A helical surface that mixes glutamates with aromatic and amide side chains poses a chemical problem: a binder must cover the greasy patches without stranding the charged and polar groups between them. The target here, a DNA-binding protein from Thermosphaera aggregans, presents such a surface to an antibody Fv. All structures and mutational effects below come from computation, not measurement.

Target: MEKDIEKLKKEIISLIDESTLPVIKEAFYSNPDVEAVMEKLYEQWESNNHAGIPLDYATYEELLLLHKVAKKVVNSPHEELSRSRMRRAMGLPEKTEEKKSGWKRLFKKA

Starting antibody: VH: QVQLVESGGGLVKPGGSLRLSCVSSGFTISKNYMSWVRQAPGGGLEWVANINGAGDNKYYVDSVKGRFTSSRDNTKNSLFLQLNSLRAEDTGIYYCTRITLTFSNWGQGTLVTVSS VL: DVVLTQSPLSLPVILGQPASISCRSSQSLTLGGFSFGFNWFQQRPGQSPRRLIYKASHRASGVPERFSGSGSGTDFTLEISRVEAEDVGIYYCMQRLHLPYTFGQGTKVEIK

This is the structural model for those sequences.
Amino acid sequence: MEKDIEKLKKEIISLIDESTLPVIKEAFYSNPDVEAVMEKLYEQWESNNHAGIPLDYATYEELLLLHKVAKKVVNSPHEELSRSRMRRAMGLPEKTEEKKSGWKRLFKKA
Amino acid sequence: QVQLVESGGGLVKPGGSLRLSCVSSGFTISKNYMSWVRQAPGGGLEWVANINGAGDNKYYVDSVKGRFTSSRDNTKNSLFLQLNSLRAEDTGIYYCTRITLTFSNWGQGTLVTVSS
Amino acid sequence: DVVLTQSPLSLPVILGQPASISCRSSQSLTLGGFSFGFNWFQQRPGQSPRRLIYKASHRASGVPERFSGSGSGTDFTLEISRVEAEDVGIYYCMQRLHLPYTFGQGTKVEIK
Repeated sequence: MEKDIEKLKKEIISLIDESTLPVIKEAFYSNPDVEAVMEKLYEQWESNNHAGIPLDYATYEELLLLHKVAKKVVNSPHEELSRSRMRRAMGLPEKTEEKKSGWKRLFKKA
Repeated sequence: QVQLVESGGGLVKPGGSLRLSCVSSGFTISKNYMSWVRQAPGGGLEWVANINGAGDNKYYVDSVKGRFTSSRDNTKNSLFLQLNSLRAEDTGIYYCTRITLTFSNWGQGTLVTVSS
Repeated sequence: DVVLTQSPLSLPVILGQPASISCRSSQSLTLGGFSFGFNWFQQRPGQSPRRLIYKASHRASGVPERFSGSGSGTDFTLEISRVEAEDVGIYYCMQRLHLPYTFGQGTKVEIK
């Protein structure tokens, strides 16, 4: 089965990196799922002495994830930015002395 | 516990050669991107070379290109740097490193002195 | 080649007081909104370098909370909130986004 990997890469670049709206880039790159994927791609790209671009190292499934987030961000950039910031606050490692306060519990995911 | 131990440094005249070795323990060197970093007598750090896990993709800083060759023997958990046509400006401490996004391991270094 | 310029090059500090080191890059070190390739290293007297900060702002394992990194693009900062005697040494910024990888000149931190 042939996957349209090149089309997905071009669409992600077009929607995000070629955007003239700073809030779109900020919302996309603030997304924790995007950061996790891009971190993995950066490591692979670096290990290959920077051949190509990091997106060249993505699996089809990783490209689908990035593309899905890119479309959400383009459609609702401020909402997606707020969501990403909320997810980061709720996902931070818990410190013993800074164990969940009342307000932090309100943002914790189920 | 991860350790990197360099050896093979010494005093050599300009134009001479040395072969540096690095032996790792506490992790398997295979599949690891490895680098050589040197430190000049004045303290400056310079990245010199890198090599991928398979040993077939290498990169060198321009000042050493054509003179230095990195290689690895994954069966001996070892990394090598062949230093040829040495110059006075190659003098320094040579560190074997494993640097990834989340890890940074440095050996203790081996001293190379190039002096007439 | 990317040039990293540290300031100051010599930093006398008082125990218990804050300290700050800046690093400026000749090229942007942001890739897709991330600073994955920007690092801070510490070298104590007689020791090999060790990484303090990766991804511009993330502390490496075992690094005390008094160290923090910030910045993006071309301007980066390392801060020590309260200097301790063990913090004496030379601090280097480093980039690994552009080949060849490059280091700053180093900042020597010493107690007044």

Antibody residues are marked HC (heavy chain) or LC (light chain), unmarked residues are the target's, and numbering runs sequentially along each chain. Each mutant is made from and compared with the template, the best design so far, initially the starting antibody.

## Mutant 1

LC Gly37, in CDR-L1, grazes Tyr42. What is the expected affinity change for LC Gly37Tyr?

Prediction: A large decrease, so the template stays. No reliable complex emerges. There may be no room for a ring where glycine sat.

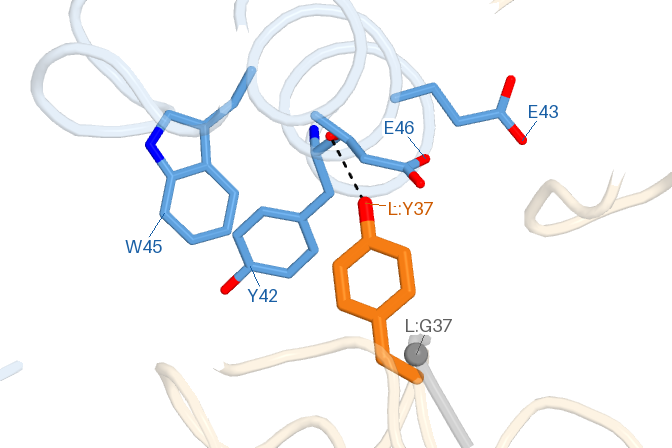
LC Gly37Tyr near Tyr42, Glu43, Trp45 and Glu46, with the old side chain gray, the new one orange and target residues blue. The close-ups each come from a single predicted structure, whose polar contacts are dashed; the text counts only contacts that most of the models share.

## Mutant 2

HC Tyr33 contacts Glu46 and Ser47 and hydrogen-bonds to Asn49. LC Phe36 lies against Glu35, Met38, Glu39 and Tyr42. LC Arg96 forms a salt bridge with Glu46 and a backbone hydrogen bond to Tyr42. Is HC Tyr33Met/LC Phe36Arg/LC Arg96Met a weaker or stronger partner?

Prediction: Much weaker, and it is dropped. The binding mode becomes uncertain. Removing two rings and a salt bridge together probably costs too much, though the blame cannot be divided.

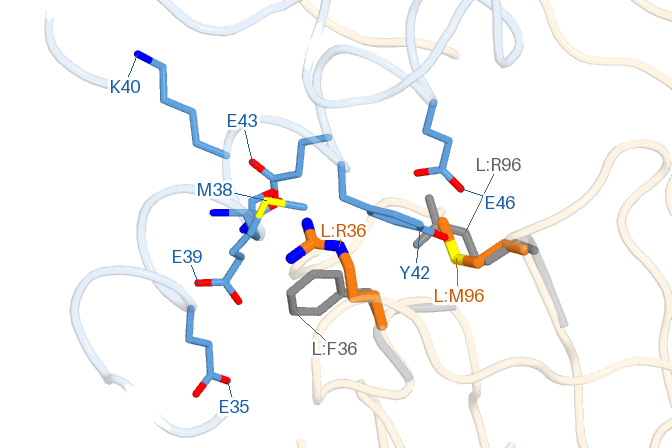
LC Phe36Arg/LC Arg96Met, overlaid on the template's pose, near Met38, Glu39, Tyr42 and Glu46.

## Mutant 3

HC Asn50 brushes Asn49, while LC Phe34 rests against Tyr29, Glu35 and Met38. Where does HC Asn50Tyr/LC Phe34Met stand relative to the template in binding?

Prediction: Far behind, so neither mutation is kept. No dependable placement is found. Crowding near Asn49 or loss of the flat LC ring could be responsible.

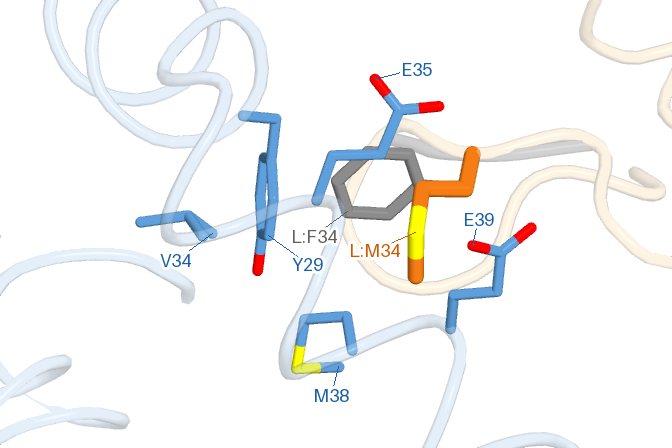
LC Phe34Met, overlaid on the template's pose, near Tyr29, Glu35 and Met38.

## Mutant 4

LC His98, in CDR-L3, only skims His50. If LC His98Leu were made, would binding suffer?

Prediction: Yes, and the template stands. The leucine finds no lasting contact, and HC Asn57 loses its hydrogen bond to the Asn48 backbone. The contacts do not explain that distant effect.

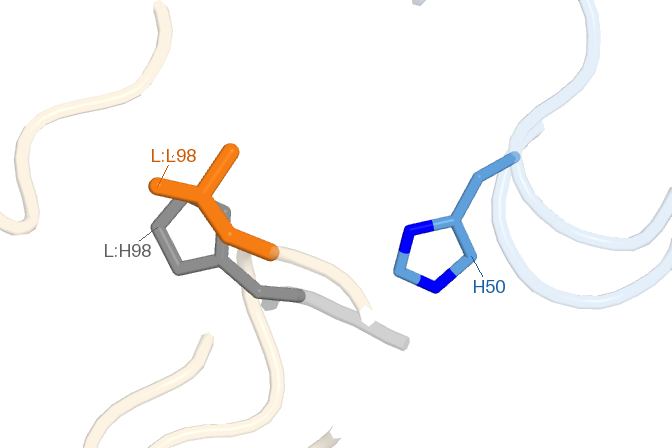
LC His98Leu beside His50.

## Mutant 5

LC Phe34 covers Tyr29, Glu35 and Met38. What is the expected affinity change for LC Phe34Arg?

Prediction: A decrease, so phenylalanine stays. Arginine pairs with Glu35 but approaches the like-charged Arg88. LC Leu31 gains contact with Pro54, while the HC Asn57 bond to Asn48 disappears. The salt bridge apparently cannot repay the lost ring packing.

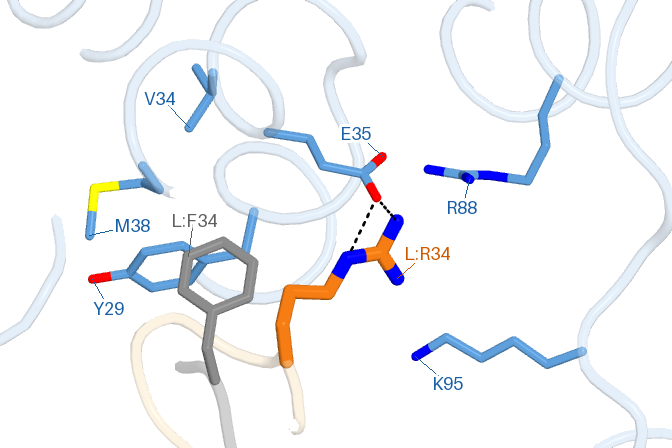
LC Phe34Arg near Tyr29, Glu35, Met38 and Arg88.

## Mutant 6

LC Phe34Asp puts an acid in place of the same ring. Is this a weaker or stronger partner?

Prediction: Weaker, and it is set aside. Aspartate hardly reaches Tyr29, and the antibody repositions, gaining a hydrogen bond from LC Arg96 to Tyr42 but losing that from HC Asn57 to Asn48. A short carboxylate probably covers Met38 poorly and is unwelcome near Glu35.

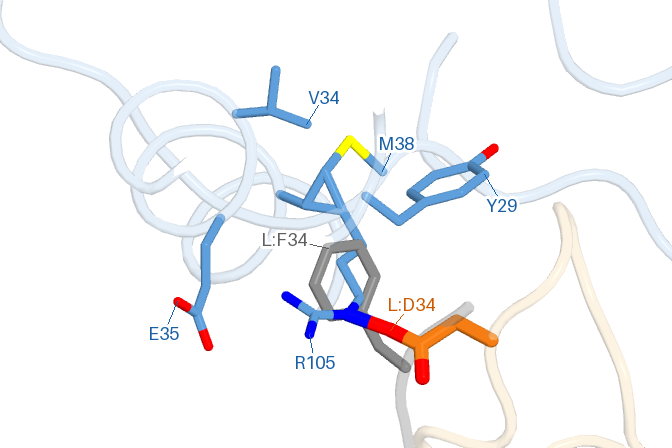
LC Phe34Asp near Tyr29, Glu35 and Met38.

## Mutant 7

LC Phe34Thr offers those same target residues a small, neutral side chain. Where does it stand against the template?

Prediction: Behind, leaving the template unchanged. Threonine keeps only a faint contact with Tyr29, and Asn49 trades its hydrogen bond with HC Tyr33 for a backbone one with HC Lys58. Since no charge is introduced, lost packing seems the likely cause.

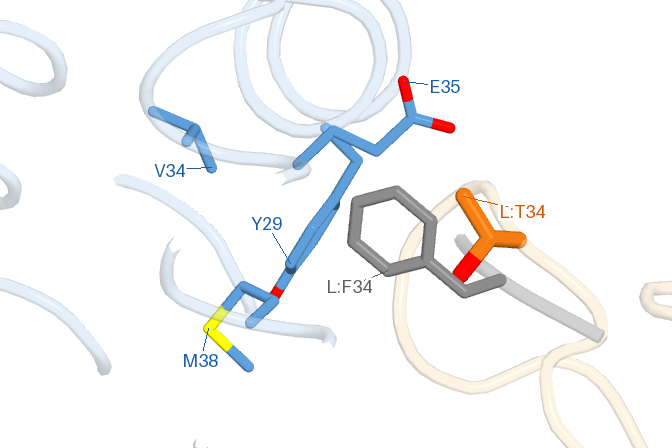
LC Phe34Thr near Tyr29, Glu35 and Met38.

## Mutant 8

LC Phe34Tyr adds a hydroxyl to the ring facing Tyr29, Glu35 and Met38. Would binding suffer?

Prediction: No, it would improve, and this becomes the template. Tyrosine retains all three contacts and hydrogen-bonds to the Tyr29 backbone. Unlike the other replacements, it adds a polar bond without giving up the ring, which likely explains the gain.

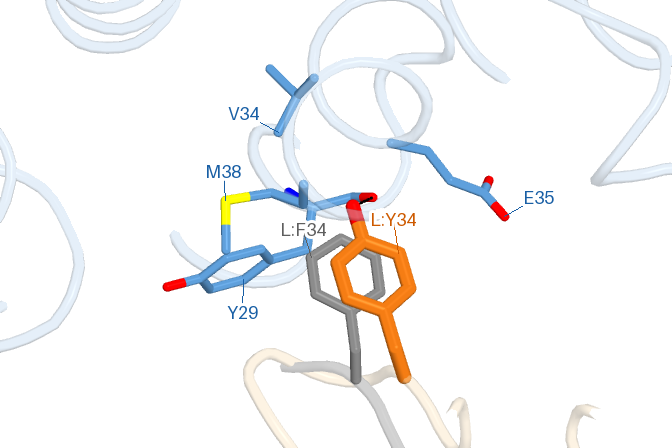
LC Phe34Tyr near Tyr29, Val34, Glu35 and Met38.

## Mutant 9

LC Arg96, in CDR-L3, pairs with Glu46 and bonds through its backbone to Tyr42. What is the expected affinity change for LC Arg96Thr?

Prediction: A large decrease, so arginine remains. Threonine keeps the backbone bond and adds another to Tyr42, but the salt bridge is gone. The antibody shifts, and HC Tyr33 and HC Asn57 lose hydrogen bonds to the Asn48–Asn49 stretch. In this template, the charge pair may anchor the whole arrangement.

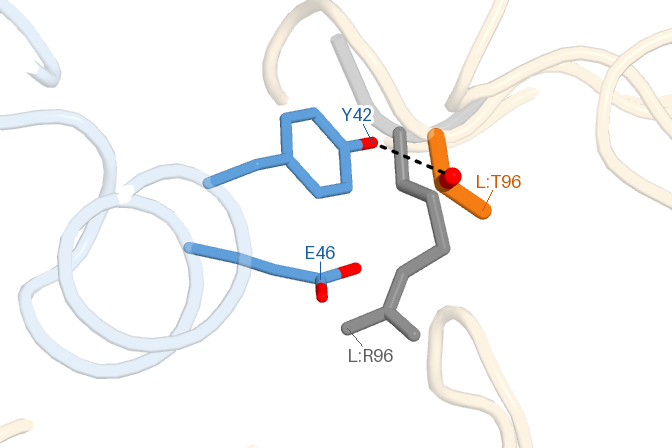
LC Arg96Thr near Tyr42 and Glu46.

## Mutant 10

Alongside the LC Arg96 salt bridge, LC Tyr101 leans on Glu46 and hydrogen-bonds to His50. Is LC Arg96Tyr/LC Tyr101Asp a weaker or stronger partner?

Prediction: Far weaker, and it is discarded. No trustworthy complex forms in the model. Glu46 loses its positive partner and would gain an acidic neighbor, a plausibly repulsive combination.

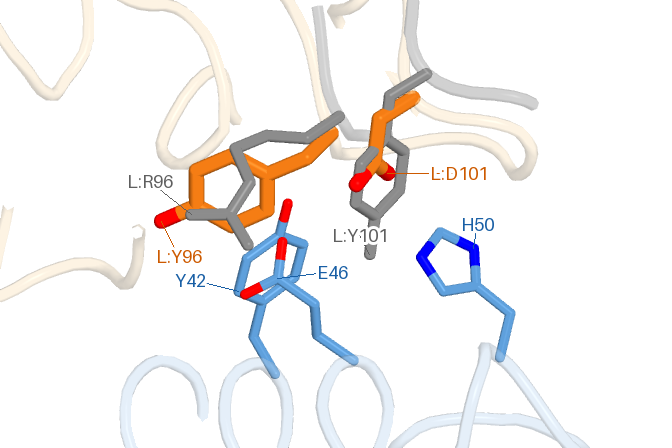
LC Arg96Tyr/LC Tyr101Asp, overlaid on the template's pose, near Tyr42, Glu46 and His50.

## Mutant 11

HC Asn52 lightly touches Ser47 and Asn48, and HC Asn57 hydrogen-bonds to Asn48 and Asn49. LC Leu97 sits against Trp45, with a backbone bond to His50. Where does HC Asn52Thr/HC Asn57Val/LC Leu97Gly stand against the template?

Prediction: Far behind, and nothing carries forward. The docking is left unresolved. Valine has no side-chain hydrogen bonds to offer and glycine cannot cover Trp45, so either loss could contribute.

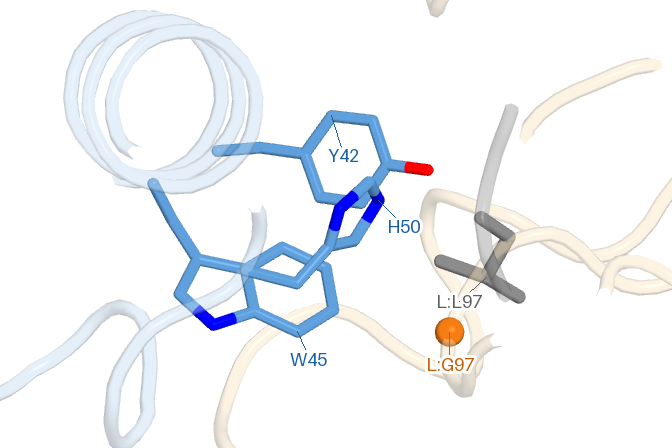
LC Leu97Gly near Tyr42, Trp45 and His50.

## Mutant 12

HC Asn50 and HC Tyr59 both graze Asn49, while LC Leu97 engages Trp45 and His50. If HC Asn50Thr/HC Tyr59Lys/LC Leu97Ala were made, would binding suffer?

Prediction: Yes, so the template holds. The threonine hydrogen-bonds to Asn49 and the lysine lies against it, but the alanine only skims Tyr42, Trp45 and His50. LC Leu31 newly reaches Trp45, and the LC Gly37 backbone bonds to Tyr42. Losing the leucine may outweigh these gains, although that mutation is not tested alone.

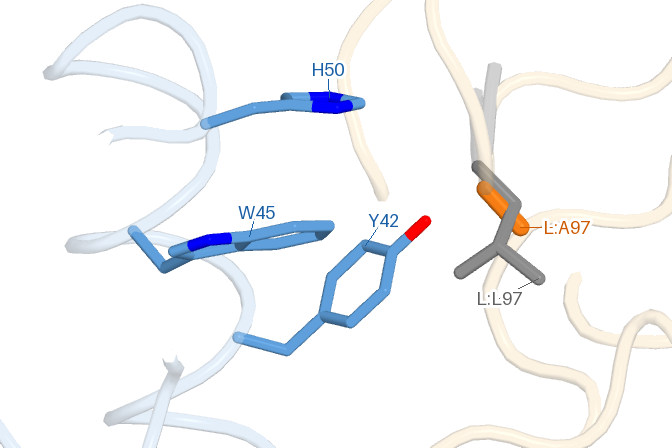
LC Leu97Ala near Tyr42, Trp45 and His50.

## Mutant 13

LC Leu31 contacts Tyr42, LC Tyr34 bonds to the Tyr29 backbone, and LC Arg59 has no stable target contact. What is the expected affinity change for LC Leu31Ile/LC Tyr34Phe/LC Arg59Leu?

Prediction: A large decrease, and all three are rejected. The antibody moves, and neither the isoleucine nor the new leucine holds a contact. Phenylalanine keeps the packing but lacks the hydrogen bond. That reversal probably hurts, and losing the Tyr42 contact may compound it.

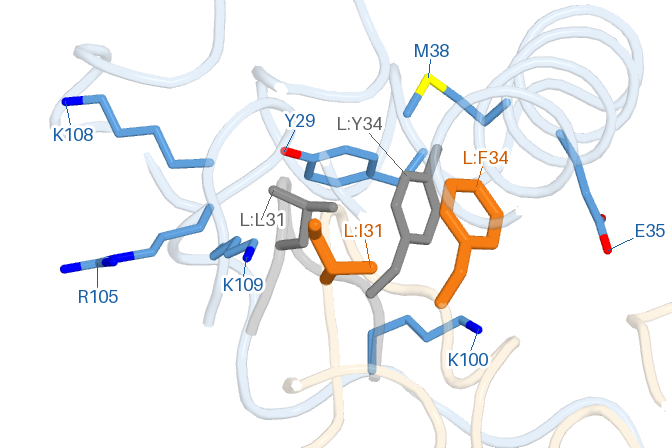
LC Leu31Ile/LC Tyr34Phe, with Tyr29, Glu35 and Met38 among the target residues drawn.

## Mutant 14

LC Gly33 makes no consistent contact, while LC Tyr101 touches Glu46 and bonds to His50. Is LC Gly33Asn/LC Tyr101Arg a weaker or stronger partner?

Prediction: Stronger, making it the new template. The asparagine settles against Tyr29, and the arginine gives up the His50 bond for a second salt bridge to Glu46. Packing also grows around Tyr42, Asn49 and Pro54. Better charge pairing and wider coverage may both help.

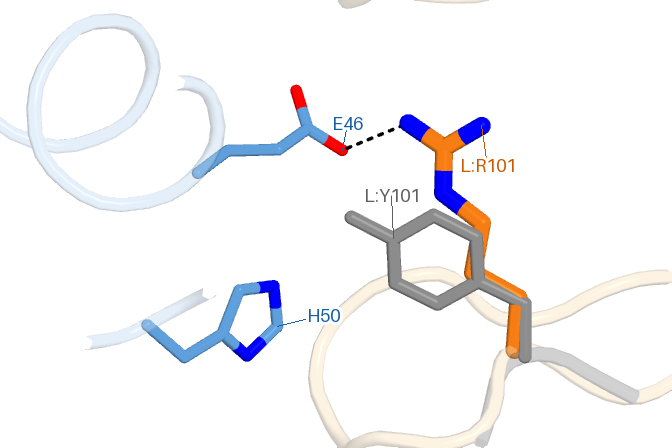
LC Tyr101Arg near Glu46 and His50.

## Mutant 15

HC Thr102 hydrogen-bonds to Glu43, LC Leu31 contacts Tyr42 and Pro54, and LC Arg96 engages Tyr42 and Glu46. Where does HC Thr102Lys/LC Leu31Phe/LC Arg96Thr stand against the template?

Prediction: Ahead, and all three mutations are adopted. The lysine rests on Glu43, the phenylalanine spans Met38, Tyr42 and Pro54, and the threonine hydrogen-bonds to Tyr42, Glu46 and, through its backbone, His50. As the antibody resettles, HC Asn52 bonds to Asn48, while HC Tyr33 leaves Glu46.

LC Arg96Thr alone was predicted to be very costly in mutant 9. It may be tolerated now because LC Arg101 supplies the charge for Glu46, though no single mutation can be credited with the gain.

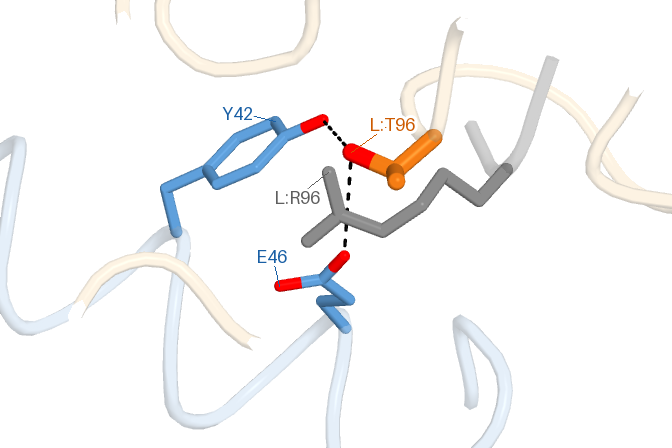
LC Arg96Thr near Tyr42 and Glu46.

## Mutant 16

LC Asn33 lies against Tyr29. If LC Asn33Leu were made, would binding suffer?

Prediction: No, it would hold about steady, so the template is retained. Leucine touches Tyr29 and also Glu26. Elsewhere, packing is gained at Asn48 and Glu39, while HC Leu101 loses Tyr42. The position seems to accept either a polar or a greasy side chain of this size.

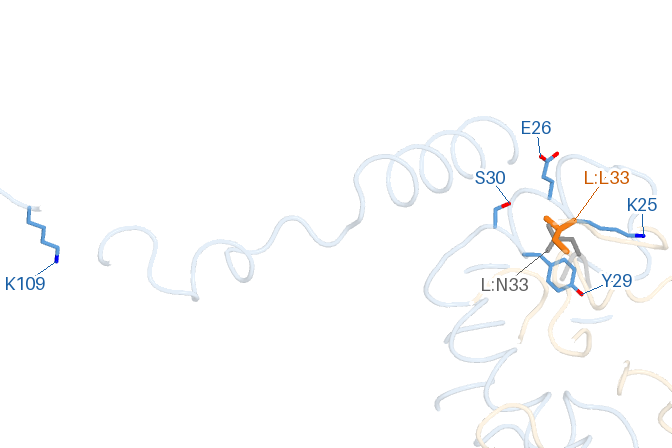
LC Asn33Leu near Glu26 and Tyr29.

## What the target wants

The best design overall is mutant 15, predicted to bind far better than the starting antibody. It carries HC Thr102Lys and LC Leu31Phe/Gly33Asn/Phe34Tyr/Arg96Thr/Tyr101Arg.

Final antibody: VH: QVQLVESGGGLVKPGGSLRLSCVSSGFTISKNYMSWVRQAPGGGLEWVANINGAGDNKYYVDSVKGRFTSSRDNTKNSLFLQLNSLRAEDTGIYYCTRITLKFSNWGQGTLVTVSS VL: DVVLTQSPLSLPVILGQPASISCRSSQSLTFGNYSFGFNWFQQRPGQSPRRLIYKASHRASGVPERFSGSGSGTDFTLEISRVEAEDVGIYYCMQTLHLPRTFGQGTKVEIK

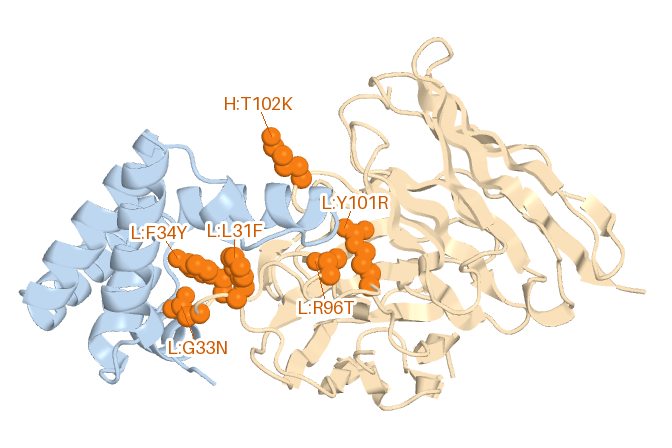
The final complex, with the target pale blue, the antibody pale orange and side chains that differ from the start as orange spheres.

The predictions favor aromatic coverage of Tyr29, Met38 and Tyr42. The clearest preference is for tyrosine at LC 34, flanked in the final design by phenylalanines at LC 31 and LC 36. They also favor a positive partner for Glu46, supplied by arginine at LC 96 or LC 101. On less direct evidence, they support keeping LC Leu97 against Trp45, and HC Tyr33 and HC Asn57 as hydrogen-bonding partners around Asn48 and Asn49.

They disfavor small or charged side chains at LC 34, tyrosine at LC 37, leucine at LC 98, and removal of Glu46's only salt bridge. Acids facing the target's glutamates also appear only in mutants predicted to bind less well.